# Mutating a minibinder against RecX

The starting design was a 63-residue minibinder that laid two helices against a largely helical patch of RecX, a regulatory protein from Actinomycetaceae.

Target sequence: MAPHQDQDGAPGAPERTGQGEARERRPSPAERARLMRERNAALEGPRAVEAAREVALRQLDTRARSRRELLDAIASRGFDDGVGQEVVSRLEAVGLVDDRAFARALVRERFAARGRTGPALVAELRRKGLDGDSIDEAMSSISGDDEYDRARRLVEGRAPSVRGVPRRAAYRRLAGMLARKGYGPDVSDRAVREALDALGSADGEEEHWQDGEAGWGA

Starting binder: MSSRDAAIIELAQIYRFFKPQLRRARRRRRRPGGDDFPRSGRRLRRLFRRFQIVRAALERLLS

This is the structural model for those sequences.
């Protein structure tokens, strides 16, 4: 039986040429980005539109996006602004881009999950490129009672971190946290005072039970 | 080419982009490890809704 001769020098041995060069001469992330932008900037007509649409669709695959976010993603890849505008306008006409729906969803998520509201949330919505009407509509879903209830839950979640802290310092920490999330002074004051009163009452009951030691600063 | 024809072609391209994503999401949900269900379920619902939007737009243009 004749052994099959080992003339395998002909089959592409790509692990040596491609891999070795890629490892030593592989462009950095910044260089790859620059080359991509140059390539995309050279595209014209329908090819540019098709390539830019694919960028937008990949962004939408991960989550909902505002018009501004999609325009920025397209621009960052080197496409002409006119191409980006055309792509995003077509996606909007189909219903795959909808800034009013995006604003409503973002407000709901930021408020419910993260407790953001007020000027802090409005600023975020503006950074997403949303117009005043979309922002106003989305923010109108948050009532004053909703804000107080959410502030109270935020403070309750942070109460362990201020156990044993003097009341004035605890107040500043909790009120500062609420202010950074966009709660106004009246809501913040009420939520923080109620939480600290509840915390001091529990501590006072324990001390009262233990010893009758006078006045926790009462 | 008419404005309608261009819109149909674009919608078909968007459809072809989302179809494999929806198929992949359905396969992931059928795996025994589908116990990460909340994330898989939300992705599947999102992709299915987008697929339906594109189909409805196509149907309006083709009718």
């Amino acid at each position: 039986m004749a052994p099959h001769q080992d003339q395998d020098g002909a089959p592409g041995a790509p692990e040596r040429t491609g891999q070795g060069e890629a490892r030593e001469r592989r462009p950095s992330p910044a260089e790859r980005a620059r080359l991509m932008r140059e390539r995309n900037a050279a595209l014209e007509g329908p090819r540019a539109v098709e390539a830019a649409r694919e960028v937008a669709l990949r962004q939408l695959d991960t989550r909902a996006r505002s018009r501004r976010e999609l325009l920025d993603a397209i621009a960052s890849r080197g496409f002409d602004d006119g191409v980006g505008q055309e792509v995003v306008s077509r996606l909007e006409a189909v219903g795959l881009v909808d800034d009013r729906a995006f604003a409503r969803a973002l407000v709901r998520e930021r408020f419910a999950a993260r407790g953001r509201t007020g000027p802090a949330l409005v600023a975020e919505l503006r950074r997403k490129g949303l117009d005043g009407d979309s922002i106003d509509e989305a923010m109108s879903s948050i009532s004053g009672d909703d804000e107080y209830d959410r502030a109270r839950r935020l403070v309750e979640g942070r109460a362990p971190s201020v156990r044993g802290v003097p009341r004035r310092a605890a107040y500043r920490r909790l009120a500062g946290m609420l202010a950074r999330k966009g709660y106004g002074p009246d809501v913040s004051d009420r939520a923080v005072r109620e939480a600290l009163d509840a915390l001091g009452s529990a501590d006072g009951e324990e001390e009262h039970w233990q010893d009758g030691e006078a006045g926790w600063g009462a | 080419m008419s404005s309608r024809d261009a819109a149909i072609i674009e919608l078909a391209q968007i459809y072809r982009f989302f179809k494999p994503q929806l198929r992949r999401a359905r396969r992931r949900r059928r795996r025994p490890g589908g116990d990460d269900f909340p994330r898989s379920g939300r992705r599947l619902r999102r992709l299915f809704r987008r697929f339906q939007i594109v189909r409805a737009a196509l149907e309006r243009l083709l009718s």

On the binder's first helix, E10 and Q13 met the target's arginines, while L11, I14, F17 and F18 covered a hydrophobic surface formed by target L57, V94 and L96. On the second helix, R43, R46 and R50 reached the target's L60–T62 stretch, and I53 and V54 rested against target L96.

All structures and binding effects described here were computed, not measured. Each round mutated the best design so far, called the template.

## Round 1: E10S

Against the template, E10S was at a large predicted disadvantage. Binder E10 had packed against target R53 and R90 and formed salt bridges with both. Serine is short and uncharged, so it probably could not replace those interactions. The variant had no reliable docked structure and was dropped.

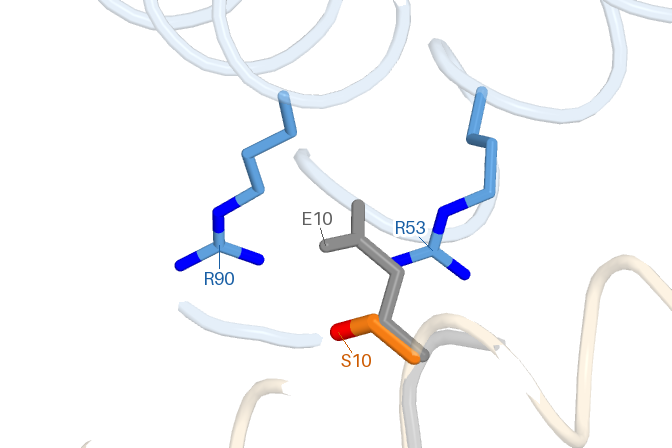
E10S, overlaid on the template's pose near target R53 and R90, with the old side chain gray, the new one orange and target residues blue. The close-ups each come from a single predicted structure, whose polar contacts are dashed; the discussion ignores those that don't recur across predictions.

## Round 2: E10L and Q13K

The variant carrying E10L and Q13K was a weaker predicted binder and was discarded. Leucine removed the acid beside target R53 and R90, and lysine put a positive charge where binder Q13 had hydrogen-bonded to R53. Either could have hurt, but the mutations came together and left no dependable pose to inspect.

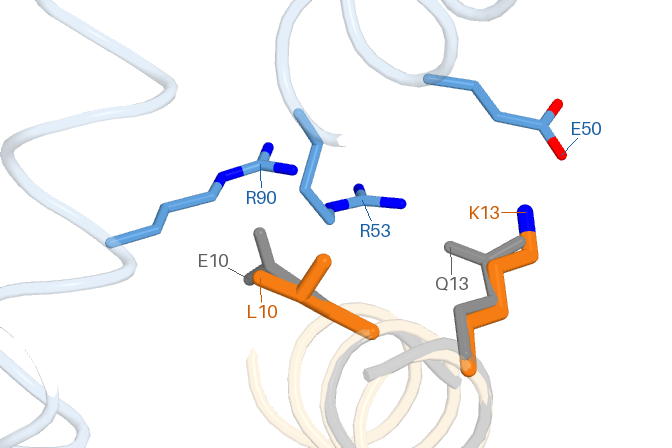
E10L and Q13K, overlaid on the template's pose near target E50, R53 and R90.

## Round 3: I14V

I14V appeared inconsequential for predicted binding. Isoleucine had packed against target R53 and L57, whereas the smaller valine touched L57 and L96. Binder E10 lost its salt bridge to target R90 and Q13 its hydrogen bond to R53, but new packing, including binder F18 against target D61, may have compensated. The template kept isoleucine.

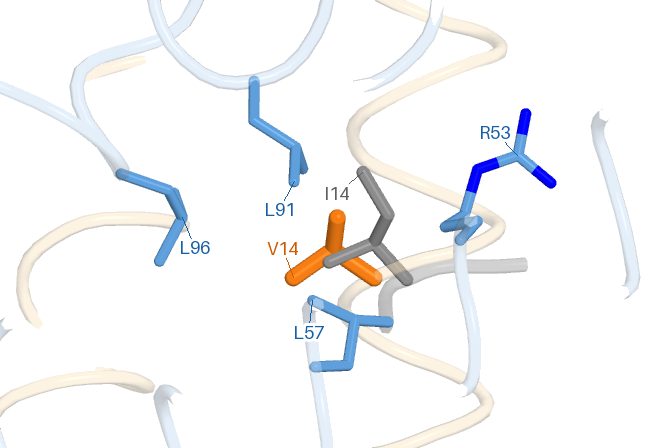
I14V with target R53, L57, L91 and L96.

## Round 4: R46L

R46L had the advantage over the template in predicted binding. The binder's arginine had hydrogen-bonded to the backbone of target D61 and T62, while leucine packed against T62 and R63. A compact nonpolar side chain may suit this spot better than a flexible cation, particularly beside a target arginine. L46 entered the template.

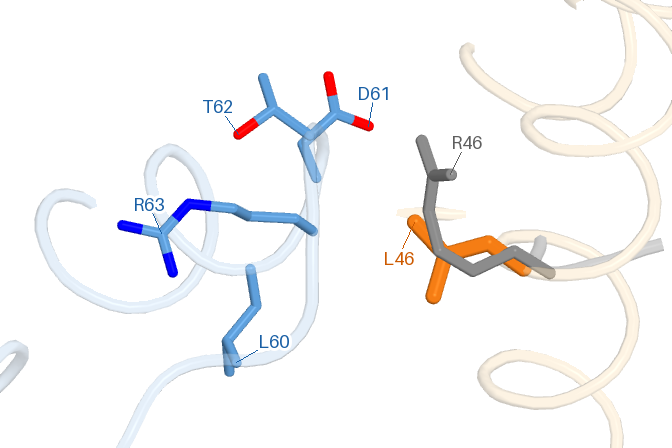
R46L with target L60, D61, T62 and R63.

## Round 5: E10Q, F17T and L47Y

Together, E10Q, F17T and L47Y made a far weaker predicted binder, which was set aside. Glutamine removed the charge facing target R53 and R90, threonine replaced a ring lying on target L57 and R58, and tyrosine enlarged a residue that had only grazed target D61. No trustworthy pose emerged, and the loss could not be assigned to one mutation.

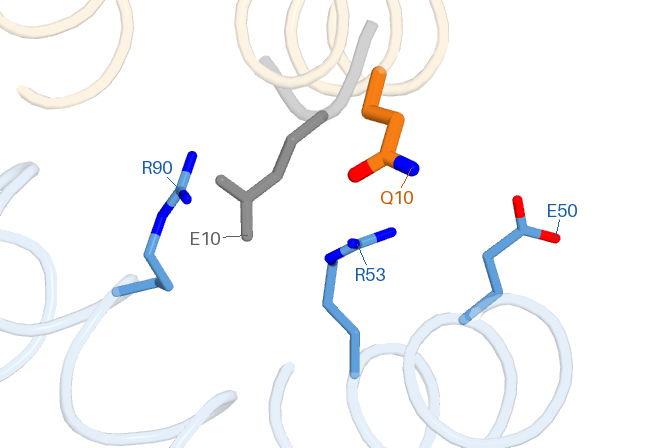
E10Q, overlaid on the template's pose near target E50, R53 and R90.

## Round 6: A7R and P32S

A7R with P32S appeared beneficial to predicted binding, and both were kept. Binder A7 had made no stable contact, but R7 packed against target R90 despite their like charges. Binder L47 also settled against target D61. Position 32 stayed clear of the target, though replacing a helical proline could have steadied the binder. Neither mutation was tested alone, so the gain belonged to the pair.

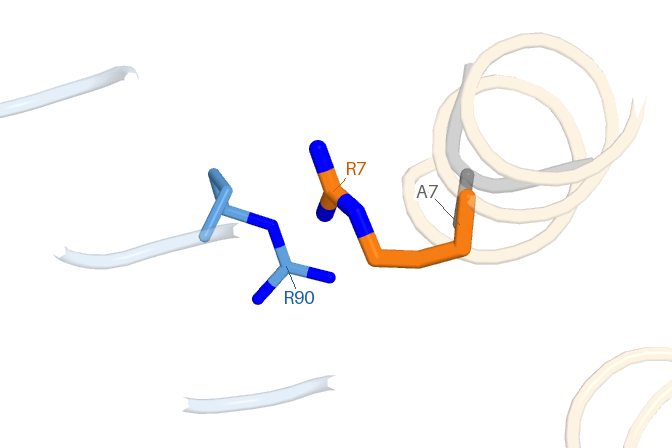
A7R with target R90.

## Round 7: R43L, R50F and V54A

Between the template and R43L with R50F and V54A, predictions heavily favored the template, which stayed. Binder R43 had formed a salt bridge with target D61, R50 had hydrogen-bonded to the backbone of target L60, and both R50 and V54 had packed against target L96. The replacements could supply neither polar interaction, a possible reason for the loss, though the variant's placement was too uncertain to check.

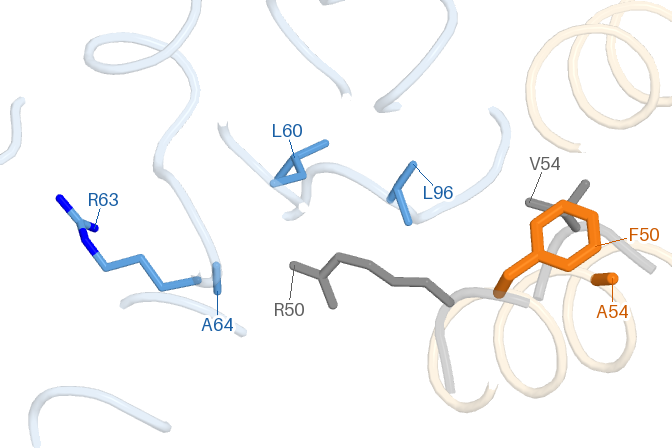
R50F and V54A with target L60, R63, A64 and L96.

## Round 8: L47F

The L47F variant was predicted to bind far more weakly and was not kept. Binder L47 had packed against target D61. A rigid aromatic ring may have been too bulky there, which would also fit the tyrosine variant of round 5, but no convincing pose was available to confirm crowding.

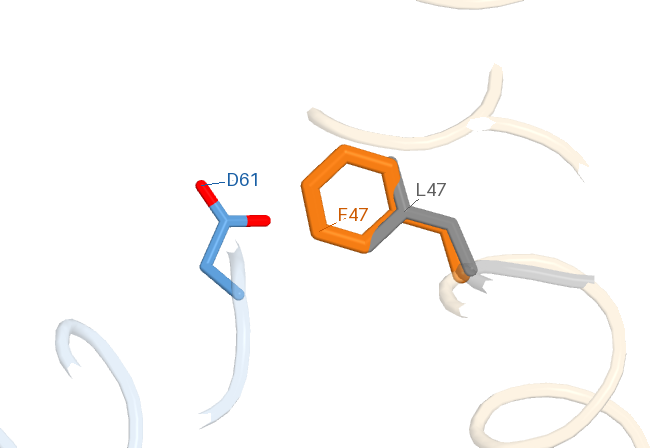
L47F, overlaid on the template's pose near target D61.

## Round 9: Q13M

Q13M appeared highly detrimental to predicted binding and was dropped. In the template, binder Q13 packed against target E50 and hydrogen-bonded to E50 and R53. Methionine has similar reach but lacks the amide, which both donates and accepts hydrogen bonds. That probably mattered between these charged residues, although the variant could not be placed reliably.

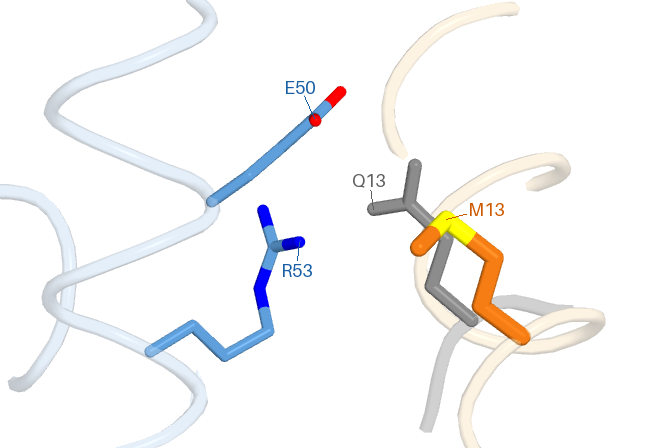
Q13M, overlaid on the template's pose near target E50 and R53.

## Round 10: F17H

F17H came out ahead of the template in predicted binding and was carried forward. Phenylalanine had packed against target L57, R58 and D61. Histidine preserved that packing and added hydrogen bonds to E54, D61 and the backbone of L57, suggesting that a polar ring suited this acid-lined site. Binder Q13 also gained contacts with target E50 and R53, while binder R43 lost its salt bridge to D61.

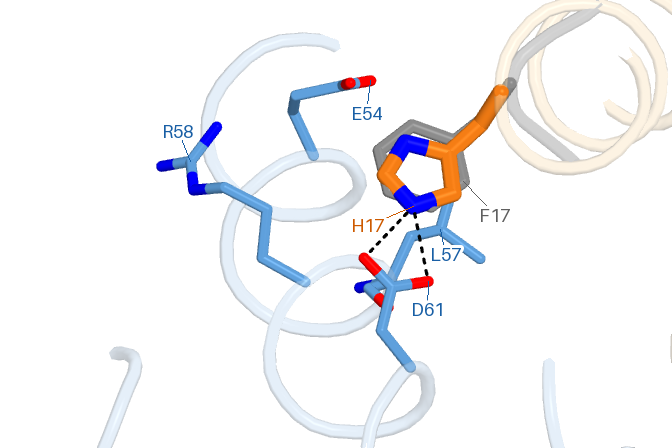
F17H with target E54, L57, R58 and D61.

## Round 11: S40L, R49K and I53L

With S40L, R49K and I53L, the design became a much weaker predicted binder, so the template stood. Binder positions 40 and 49 had no lasting target contact before or after. Binder I53 had packed against target V94, G95 and L96, but leucine only brushed V94 and G95, and binder L46 lost touch with target T62. Leucine's different branching may have loosened the second helix's fit, although I53L was not tested alone.

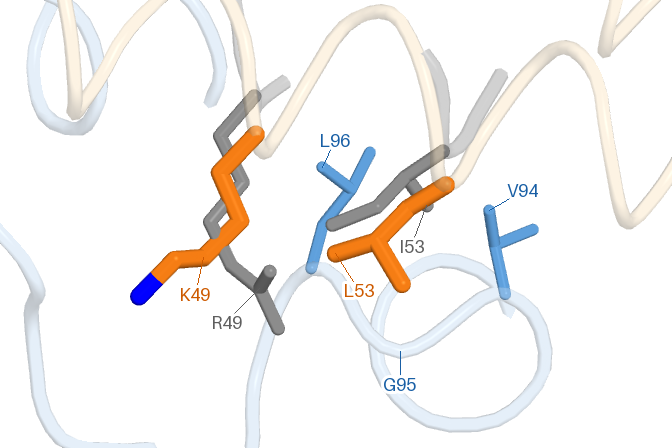
I53L and R49K with target V94, G95 and L96.

## Round 12: D5E, Q21K and R23A

The combination of D5E, Q21K and R23A appeared to help predicted binding, and all three joined the template. Binder Q21 had packed against target D61, and lysine kept that contact while adding a salt bridge. Positions 5 and 23 remained off the interface. The new charge pair was a plausible explanation, but no variant separated it from the other changes.

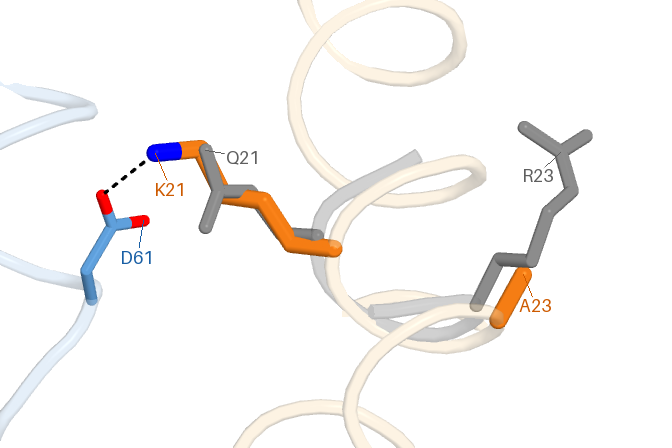
Q21K and R23A with target D61.

## Round 13: R50F and V54A

R50F with V54A roughly tied the template in predicted binding and was not adopted. Binder R50 had packed against target L60 and L96 and hydrogen-bonded to the backbone of L60 and R63. Phenylalanine retained only the packing. Position 54 had no persistent contact as either valine or alanine. Binder I14 also lost contact with target L96, and binder I53 with target G95, without evident cost.

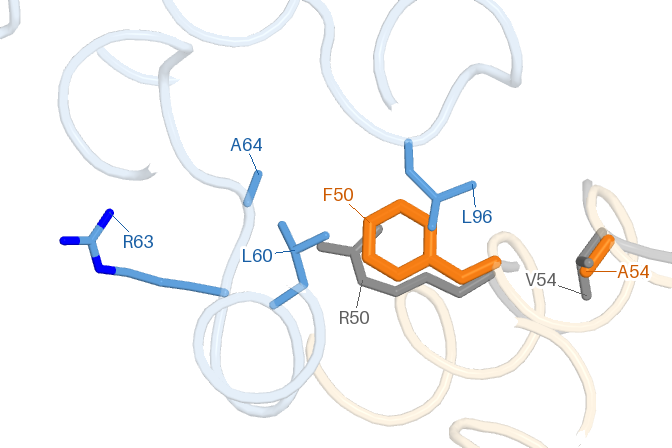
R50F and V54A with target L60, R63, A64 and L96.

## Round 14: R50F

R50F alone gave a far weaker predicted binder, with no credible pose, and was discarded. Losing the arginine's hydrogen bonds to the target backbone could not be the whole reason, since round 13 lost them too. The only difference was V54A. Alanine, one helical turn away, may have made room for the ring, but the contacts did not establish this.

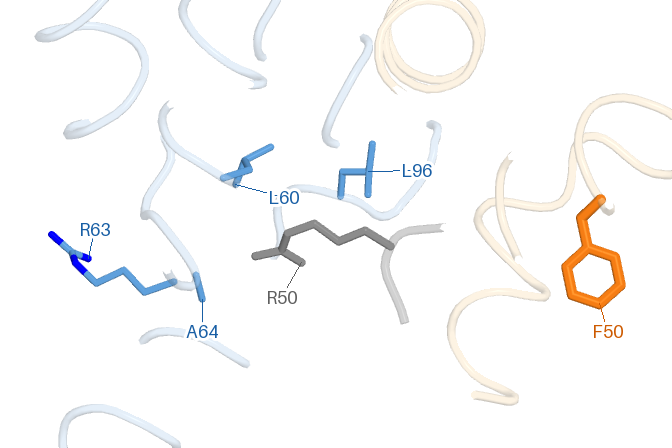
R50F, overlaid on the template's pose near target L60, R63, A64 and L96.

## Round 15: R43L, R50F and E59D

R43L, R50F and E59D together appeared very damaging to predicted binding, and the template was retained. Binder R43 had only skimmed target D61 and T62, and binder E59 had no regular contact. Phenylalanine again replaced the arginine at target L60 and R63 with binder V54 still present. The pose was unreliable, and the outcome resembled R50F alone, revealing little about the other mutations.

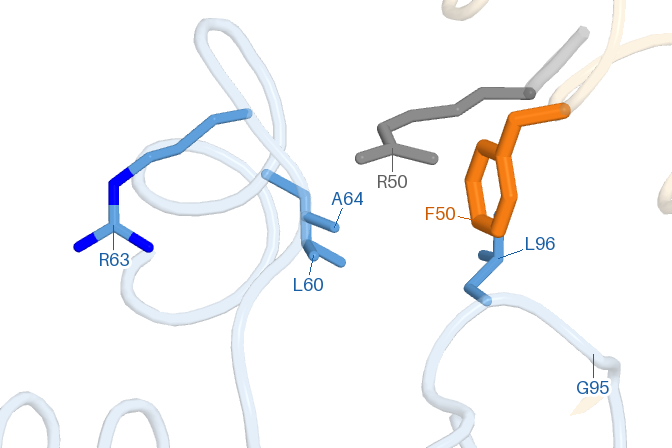
R50F, overlaid on the template's pose near target L60, R63, A64, G95 and L96.

## The final design

The best design came from round 12 and carried D5E, A7R, F17H, Q21K, R23A, P32S and R46L. It was predicted to bind far better than the start, with a confidently modelled interface.

Final binder: MSSREARIIELAQIYRHFKPKLARARRRRRRSGGDDFPRSGRRLRLLFRRFQIVRAALERLLS

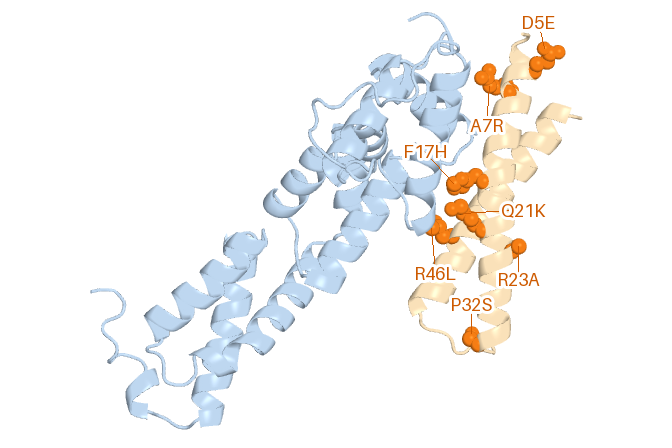
The final complex, with the target pale blue, the binder pale orange and side chains that differ from the start as orange spheres.

## What RecX wants from a binder

On the first helix, the predictions favored polar residues around a hydrophobic center. That meant glutamate at binder position 10 beside target R53 and R90, glutamine at 13 beside target E50 and R53, and histidine at 17 between target E54 and D61. Binder L11, I14 and F18 covered target L57, V94 and L96, with valine tolerated at 14. R7 against target R90 and K21 against target D61 were favored only as parts of combinations.

On the second helix, the predictions favored leucine at 46 against target T62 and R63, arginine at 50 to reach the backbone of target L60 and R63, and isoleucine at 53 against target V94–L96.

They argued against removing the acid at 10, the amide at 13, or the fit of I53, though the evidence at 53 came from a combined change. They also disfavored an aromatic ring at 47 and phenylalanine at 50, which broke even only with alanine at 54 and R43 in place.